The target was a peptidoglycan binding domain-containing protein from Jannaschia: MRRGLIALACVASPALAQDQVPPPDYFVTSAMETSTAQILAVNCATISINPGAMSRASEIVLDQLEQDGFTPENLVTRMADPSDAIGALQDAFLSKHGLADGATEDLVCAAAAREIEEGTGIGALLLEVGE

The starting design was an 89-residue minibinder: QFWLFKLLKKKYKEKVNDDDDDDDDDEEFLRALLLVYSLLPPFVYADDDDDDEEKKEEVEKIVKKYLKNLPDDKIELAIDIIEDALFNQ

Here is the predicted structure of the unmutated complex.
Amino acid sequence: MRRGLIALACVASPALAQDQVPPPDYFVTSAMETSTAQILAVNCATISINPGAMSRASEIVLDQLEQDGFTPENLVTRMADPSDAIGALQDAFLSKHGLADGATEDLVCAAAAREIEEGTGIGALLLEVGE
Amino acid sequence: QFWLFKLLKKKYKEKVNDDDDDDDDDEEFLRALLLVYSLLPPFVYADDDDDDEEKKEEVEKIVKKYLKNLPDDKIELAIDIIEDALFNQ
């Protein structure tokens, strides 16, 4: 008698399985910030990654993902594709600094320095090194 | 365009040789790469003294942890792509 009702509740789980969760804003923001900081540091000799800041920012995101029910086992299947959202944030960053493919090192360094000065999420991941 | 996703897709195409590009499998796999790559900074930047081999070993552990439900050949492919993206930009 009640087994059919329990089975219908379990079938509701497959309806949820169509059912990726939107990528959380904090994950999208962190993925953009960490990847952009890495690209800036690679392309500008006077900028380096702050390894403690990078590690702490990513650990906060991992902690929050876990609190929101993302596990190693379900991350890939449960989170909806974040690539468009991350790309939109990165495009805004490129537009802010006038960057394009083949941007000069001077422009890349100026963008990084500006992010540091403004104290943005990207800037918090970076250090100016001498020279 | 999103630099990292474009990079990962480029690296993927270089290794797959284009003989079986089923859209659904490719899209799901590339999304998995993006997600795992986005989680790697703590493991890549944890210690300044590590050489690239120690960092690669840590990357392999994390990729295997998050993608353990894939066949072994897919896991090895993912490791190859992610290491290329991290260390050979």
């Amino acid at each position: 008698m009640r087994r059919g009702l329990i089975a219908l509740a379990c079938v509701a789980s497959p309806a949820l399985a169509q059912d990726q969760v939107p990528p959380p804003d904090y994950f999208v923001t962190s993925a953009m910030e960490t990847s952009t900081a890495q690209i800036l540091a690679v392309n500008c000799a006077t900028i380096s990654i702050n390894p403690g800041a990078m590690s702490r920012a990513s650990e906060i995101v991992l902690d929050q993902l876990e609190q929101d029910g993302f596990t190693p086992e379900n991350l890939v299947t449960r989170m909806a594709d974040p690539s468009d959202a991350i790309g939109a944030l990165q495009d805004a960053f490129l537009s802010k600094h006038g960057l394009a493919d083949g941007a000069t090192e001077d422009l890349v360094c100026a963008a990084a320095a500006r992010e540091i000065e403004e104290g943005t999420g990207i800037g918090a991941l970076l250090l100016e090194v001498g020279e | 365009q999103f630099w990292l996703f474009k990079l990962l897709k480029k690296k993927y195409k270089e290794k797959v040789n284009d003989d079986d590009d089923d859209d659904d499998d490719d899209e799901e796999f590339l999304r998995a790469l993006l997600l795992v790559y986005s989680l790697l900074p703590p493991f890549v930047y944890a210690d300044d003294d590590d050489d690239d081999e120690e960092k690669k070993e840590e990357v392999e552990k994390i990729v295997k942890k998050y993608l353990k439900n894939l066949p072994d050949d897919k896991i090895e492919l993912a490791i190859d792509i992610i290491e290329d993206a991290l260390f050979n930009q």

The site was mostly helical. The binder's second helix lay across a hydrophobic stretch of the target, from I49, P51 and M54 to F27, V76, M79 and P82. Its third helix met target P72 and L75, and its N-terminal loop rested against target Q90. All the structures and binding effects described here were computed, and none was measured at the bench. Each variant was made from the incumbent, the best design up to that point, and compared with it.

## Variant 1: Y37 and Y45

Once Y37->T and Y45->I were introduced, the binder was predicted to bind more weakly. Both tyrosines sat on helix 2, where Y37 had hydrogen-bonded to target Q38 and Y45 had covered target I49, P51 and M54. The variant could not be placed reliably. Short, beta-branched residues may have cost both reach and helix stability, but the two mutations could not be judged separately.

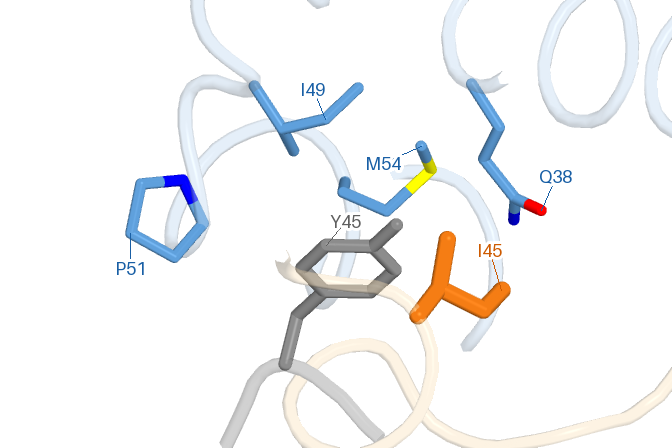
Y45->I is overlaid on the earlier pose, with the old side chain gray, the new one orange and target Q38, I49, P51 and M54 blue. Here and below, any dashes link polar atoms that lie close in one sampled model; some don't hold up in repeat predictions, and the text doesn't count them.

## Variant 2: Y45

The Y45->L variant was predicted to roughly preserve affinity, and the incumbent stayed. Leucine kept target I49 and reached Q38 while giving up P51 and M54. Elsewhere, binder W3 and P42 lost their packing against target Q90 and E59, respectively. An aromatic ring was apparently dispensable at position 45 if a suitable hydrophobic group remained.

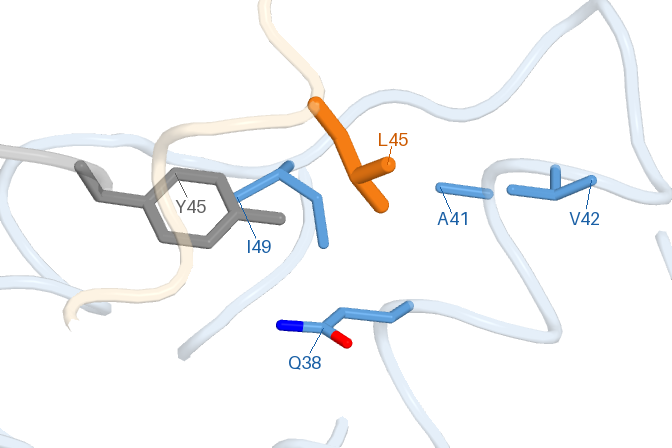
Y45->L is shown near target Q38, A41, V42 and I49, with the old binder overlaid on the new pose.

## Variant 3: L35 and L67

According to the prediction, the variant with L35->S and L67->Y bound worse than the incumbent. Binder L35 had nestled among target F27, V76, M79 and P82, whereas binder L67, in a loop, only grazed V76. No dependable pose emerged. A small polar serine in that greasy patch seemed the likelier cause, though it was not tested alone.

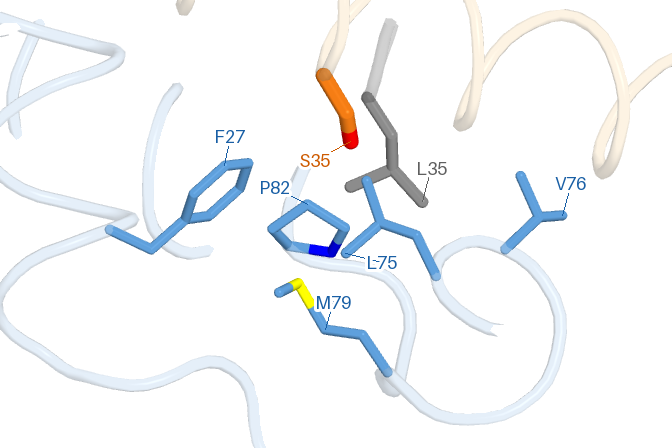
L35->S is shown among target F27, L75, V76, M79 and P82.

## Variant 4: Y37

With Y37->L in place, predicted binding weakened. Leucine could not reproduce the tyrosine's hydrogen bond to target Q38, and the binder's placement became uncertain. This suggested that the position benefited from tyrosine's length and polar tip.

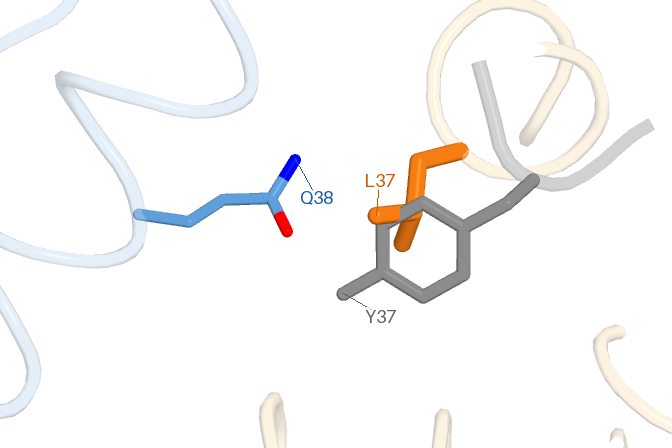
Y37->L is shown beside target Q38.

## Variant 5: L4, E27 and Y66

The combination of L4->R, E27->D and Y66->R was computed to lower affinity. Binder L4, on helix 1, had touched target S35, and Y66, on helix 3, had leaned on target P72 and L75. Binder E27 had no regular partner. Charged arginines may have suited those packing roles poorly, but without a trustworthy pose the cause stayed open.

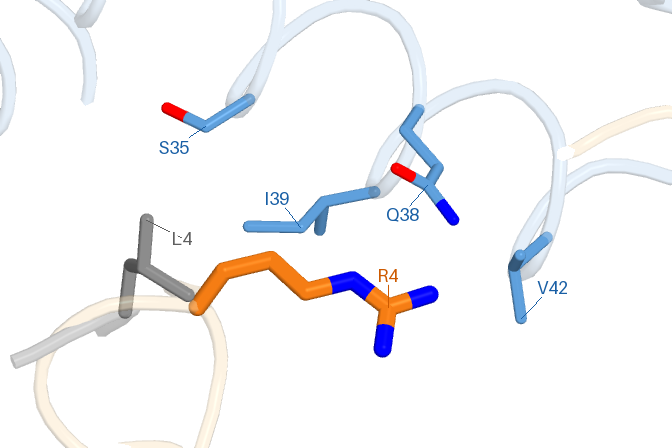
L4->R is shown with target S35, Q38, I39 and V42.

## Variant 6: R31

In the prediction, the R31->L variant bound less well than the incumbent. The arginine had extended from helix 2 to lie against target D81, and the leucine variant had no well-defined placement. A long, positive side chain plausibly suited that acidic neighbour better.

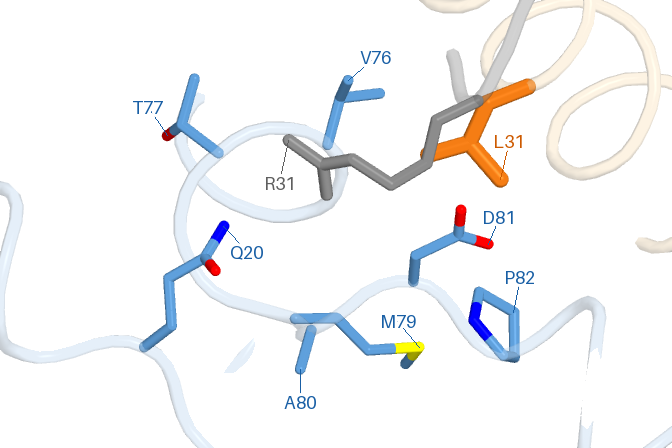
R31->L is shown near target V76, M79, D81 and P82.

## Variant 7: K6

Introducing K6->R gave a weaker predicted binder. The lysine, on helix 1, had only brushed target D101, yet the variant could not be positioned with confidence. So marginal a contact did not explain the cost of a mutation that kept the charge.

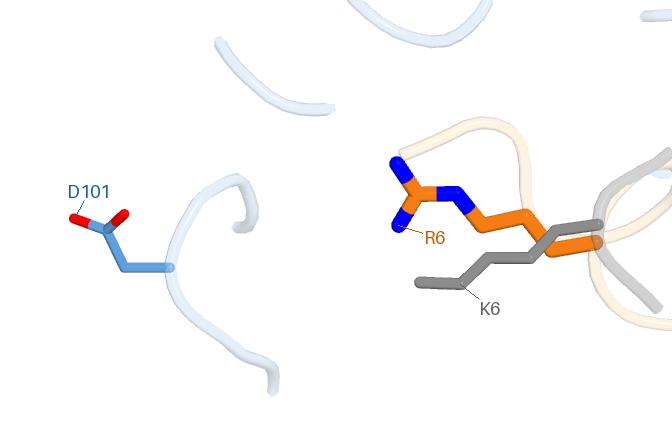
K6->R is shown beside target D101.

## Variant 8: K65 and L67

The pair K65->M and L67->N was modelled as affinity-lowering. Binder K65, on helix 3, had rested on target P72, and binder L67 had skimmed target V76. The new pose was unreliable, so disruption of this edge of the interface was only a guess.

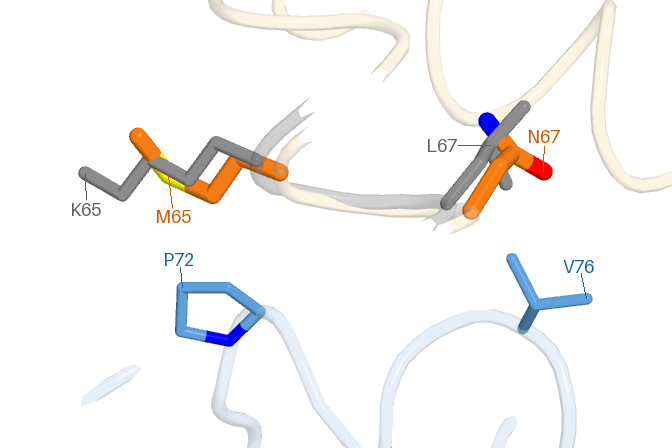
K65->M and L67->N are shown with target P72 and V76.

## Variant 9: W3

According to the prediction, the W3->Y variant bound far better than the incumbent, which it replaced. The tryptophan, in the N-terminal loop, had engaged target Q90 through packing and a backbone hydrogen bond. Tyrosine lay against target Q90, D91 and L94 and hydrogen-bonded to D91.

Binder L4 now supplied the backbone bond to Q90, and binder F2 reached target L99 and A103. The smaller ring and its hydroxyl seemed to seat the whole loop better, outweighing some lost contacts along helix 2.

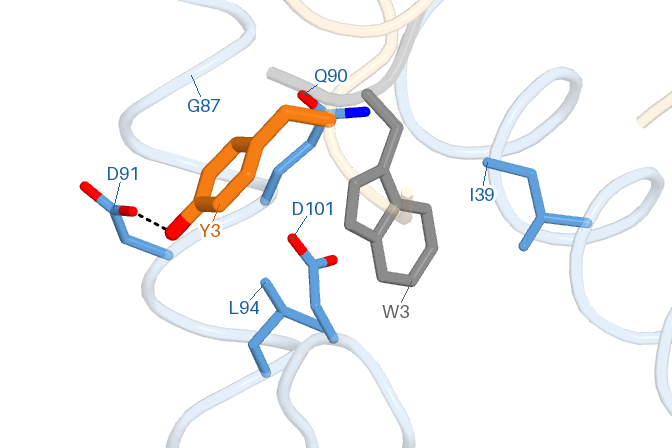
W3->Y is shown among target I39, Q90, D91 and L94.

## Variant 10: F5 and R31

Once F5->M and R31->F were introduced, predicted binding fell. Methionine loosened helix 1's contact with target S83. In the new incumbent, binder R31 hydrogen-bonded to the backbone of target V76 and M79. Phenylalanine lay against target A80, D81 and P82 but could not donate those bonds, a plausible though unisolated reason for the loss.

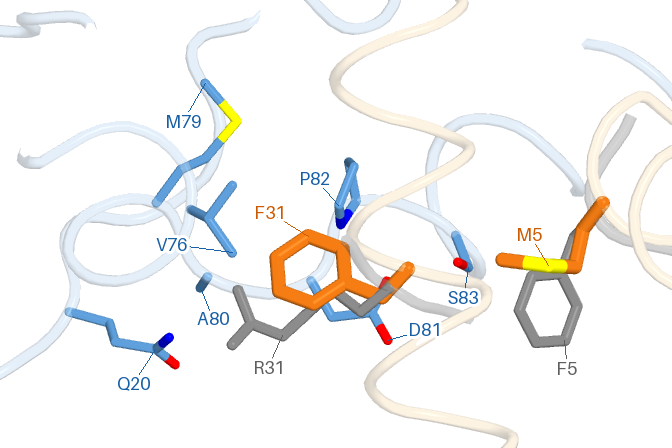
R31->F and F5->M are shown with target V76, M79, A80, D81, P82 and S83.

## Variant 11: F5 and D52

The variant carrying F5->E and D52->I was predicted to enhance affinity, and both mutations were kept. Glutamate met target S83 as phenylalanine had, while binder position 52, on helix 3, had no persistent partner before or after. The contacts did not account for the gain.

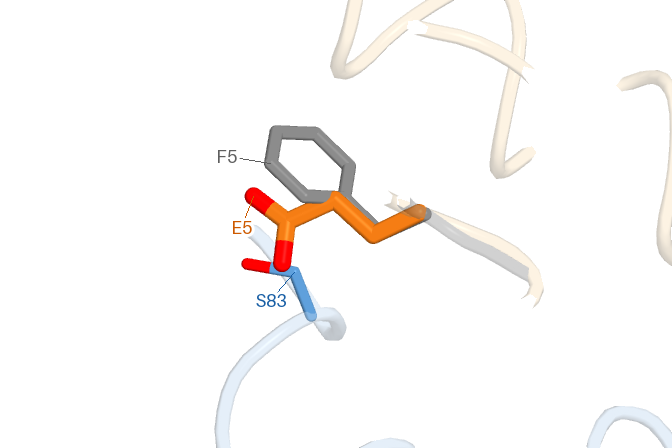
F5->E is shown beside target S83.

## Variant 12: R31 and Y37

The prediction had the variant with R31->I and Y37->W binding far worse than the incumbent. Isoleucine stayed against target D81 but lost the backbone bonds to V76 and M79. Binder Y37 had only light contact with target Q38 in this incumbent, and tryptophan merely grazed S35 and Q38. The missing bonds, the bulkier ring or both could have been responsible.

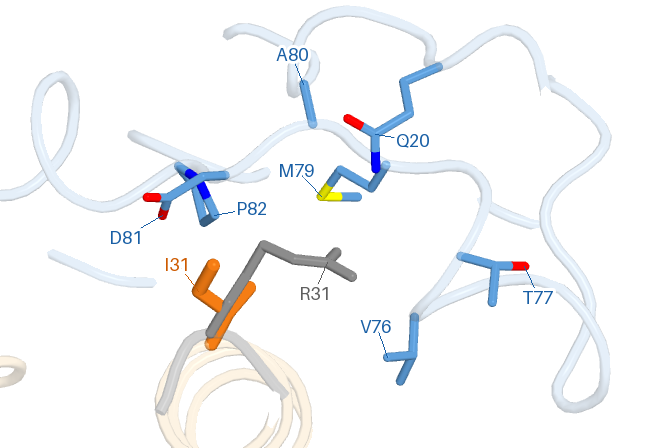
R31->I is shown near target V76, M79, D81 and P82.

## Variant 13: F2

With F2->Y introduced, the binder was predicted to be much weaker. Phenylalanine had fitted against target I39, L94, L99 and A100, with a backbone bond to Q90. Tyrosine only brushed G87 and Q90, and neighbouring binder Y3 lost its bond to target D91. The hydrophobic pocket probably could not accommodate the added hydroxyl, displacing the loop.

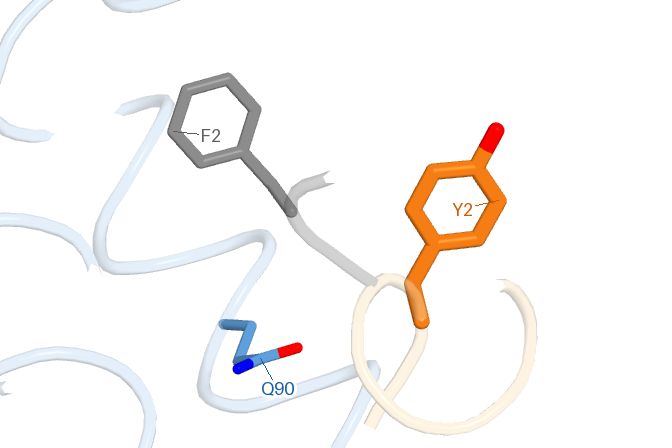
F2->Y is shown near target Q90, with the old binder overlaid on the new pose.

## Variant 14: R31 and Y66

Together, R31->K and Y66->R were computed to reduce affinity. Lysine retained the contact with target D81 and the backbone bonds to V76 and M79. Arginine at binder position 66 traded packing against target P72 and L75 for glancing contact with L62 and P72. That pointed toward the lost tyrosine, without clearing the lysine.

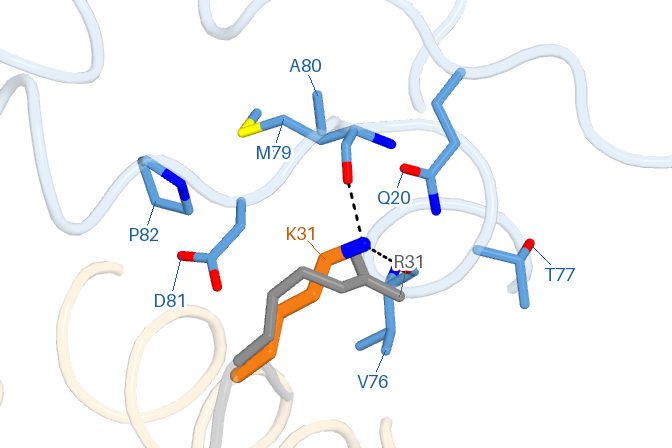
R31->K is shown with target V76, M79, D81 and P82.

## Variant 15: L35 and K68

According to the prediction, the variant with L35->I and K68->E bound better, and it became the incumbent. Isoleucine stayed against target V76, M79 and P82 and exchanged F27 for L75. In the loop after helix 3, glutamate replaced a salt bridge to target E73 with a like-charge pairing. A better fit at position 35 may have outweighed that repulsion, but neither mutation was tried alone.

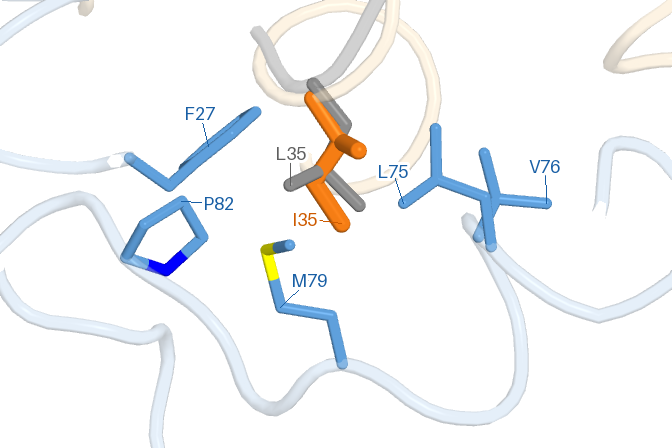
L35->I is shown among target F27, L75, V76, M79 and P82.

## Variant 16: L7, L34 and F43

Once L7->R, L34->I and F43->V were introduced, predicted binding tightened, and all three were carried forward. On helix 1, where leucine had lacked a stable partner, R7 hydrogen-bonded to target S35 and lay along I39. Binder F2 also gained target T36, L40 and F93.

Helix 2 gave up some contact: I34 only skimmed target P82, S83 and I86, where leucine had sat firmly, and V43 lost target L62. The gain therefore seemed to arise near the binder's N-terminus, although no single mutation could be credited.

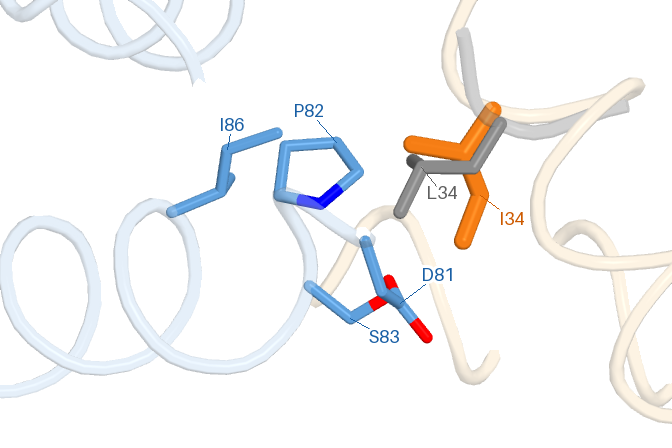
L34->I is shown beside target D81, P82, S83 and I86.

## Variant 17: D47 and Y66

The variant with D47->P and Y66->R was predicted to lower affinity sharply. Binder loop position 47 had no lasting target contact as either residue. Arginine made only faint contact around target P72 and L75, where tyrosine had packed, and binder F2 lost target T36, L40 and F93. Removing the ring was again suspect, though proline could also have strained the loop.

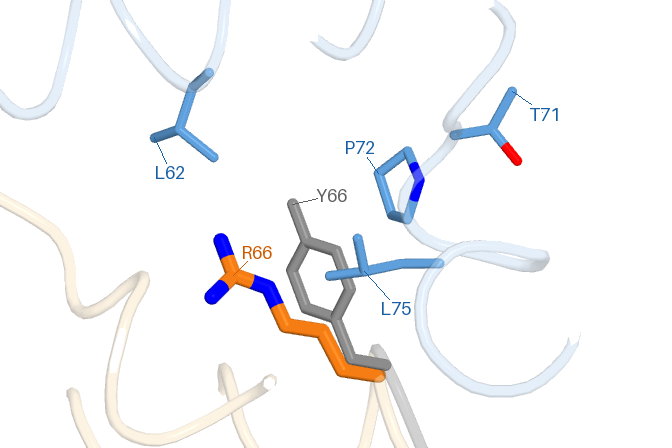
Y66->R is shown with target L62, T71, P72 and L75.

## Variant 18: Y45 and E68

In the prediction, the variant with Y45->Q and E68->P bound worse than the incumbent. Binder Y45 had hydrogen-bonded to target Q38 and covered I49, P51 and M54, and glutamine held none of these. Proline removed the like charge near target E73 and just reached P72. Since leucine had been tolerated at position 45, lost hydrophobic packing was a reasonable explanation, with proline's share unknown.

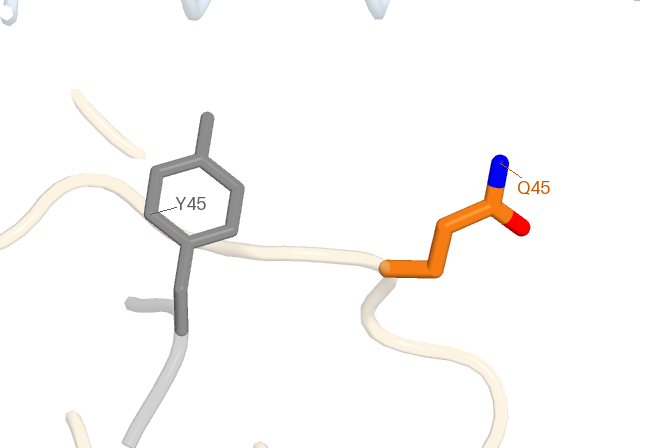
Y45->Q is shown with the old binder overlaid on the new pose and no target residue near enough to draw.

## The resulting design

The best design was variant 16, predicted to bind far better than the start. It carried W3->Y, F5->E, L7->R, L34->I, L35->I, F43->V, D52->I and K68->E, and its interface was modelled with confidence.

Its sequence was: QFYLEKRLKKKYKEKVNDDDDDDDDDEEFLRALIIVYSLLPPVVYADDDDDIEEKKEEVEKIVKKYLENLPDDKIELAIDIIEDALFNQ

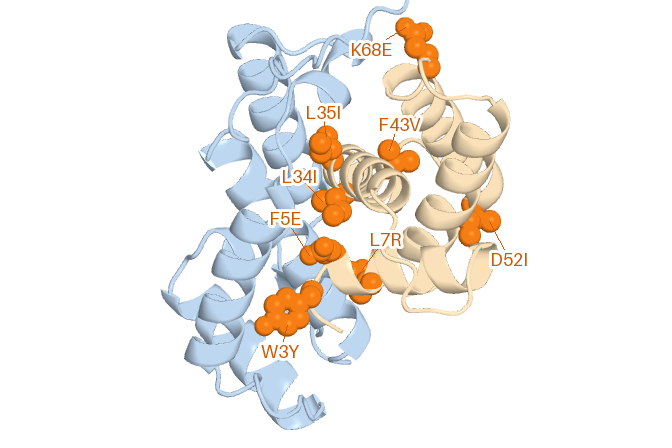
The whole final complex is shown with the target pale blue, the binder pale orange and the side chains that differ from the start as orange spheres.

At the binder's N-terminus, the predictions favored phenylalanine at position 2, in the pocket formed by target T36, I39, L40, F93, L94 and L99, and tyrosine at position 3, bonded to target D91. Both preferences rested on single mutations with large predicted effects. Arginine at position 7, reaching target S35 and I39, looked useful on less direct evidence.

Along helix 2, they favored a long, positive hydrogen-bond donor at position 31 for the backbone of target V76 and M79, and a branched hydrophobic residue at 35 for the adjoining patch. They also favored tyrosine at 37 for target Q38, and tyrosine or leucine at 45 near target I49. On helix 3, tyrosine at 66 suited target P72 and L75.

The predictions argued against a hydroxyl on the ring at binder position 2, arginine at 6, hydrophobic residues at 31 and replacing Y37. Serine at 35, glutamine at 45 and arginine at 66 also looked best avoided, though each was seen only alongside other mutations.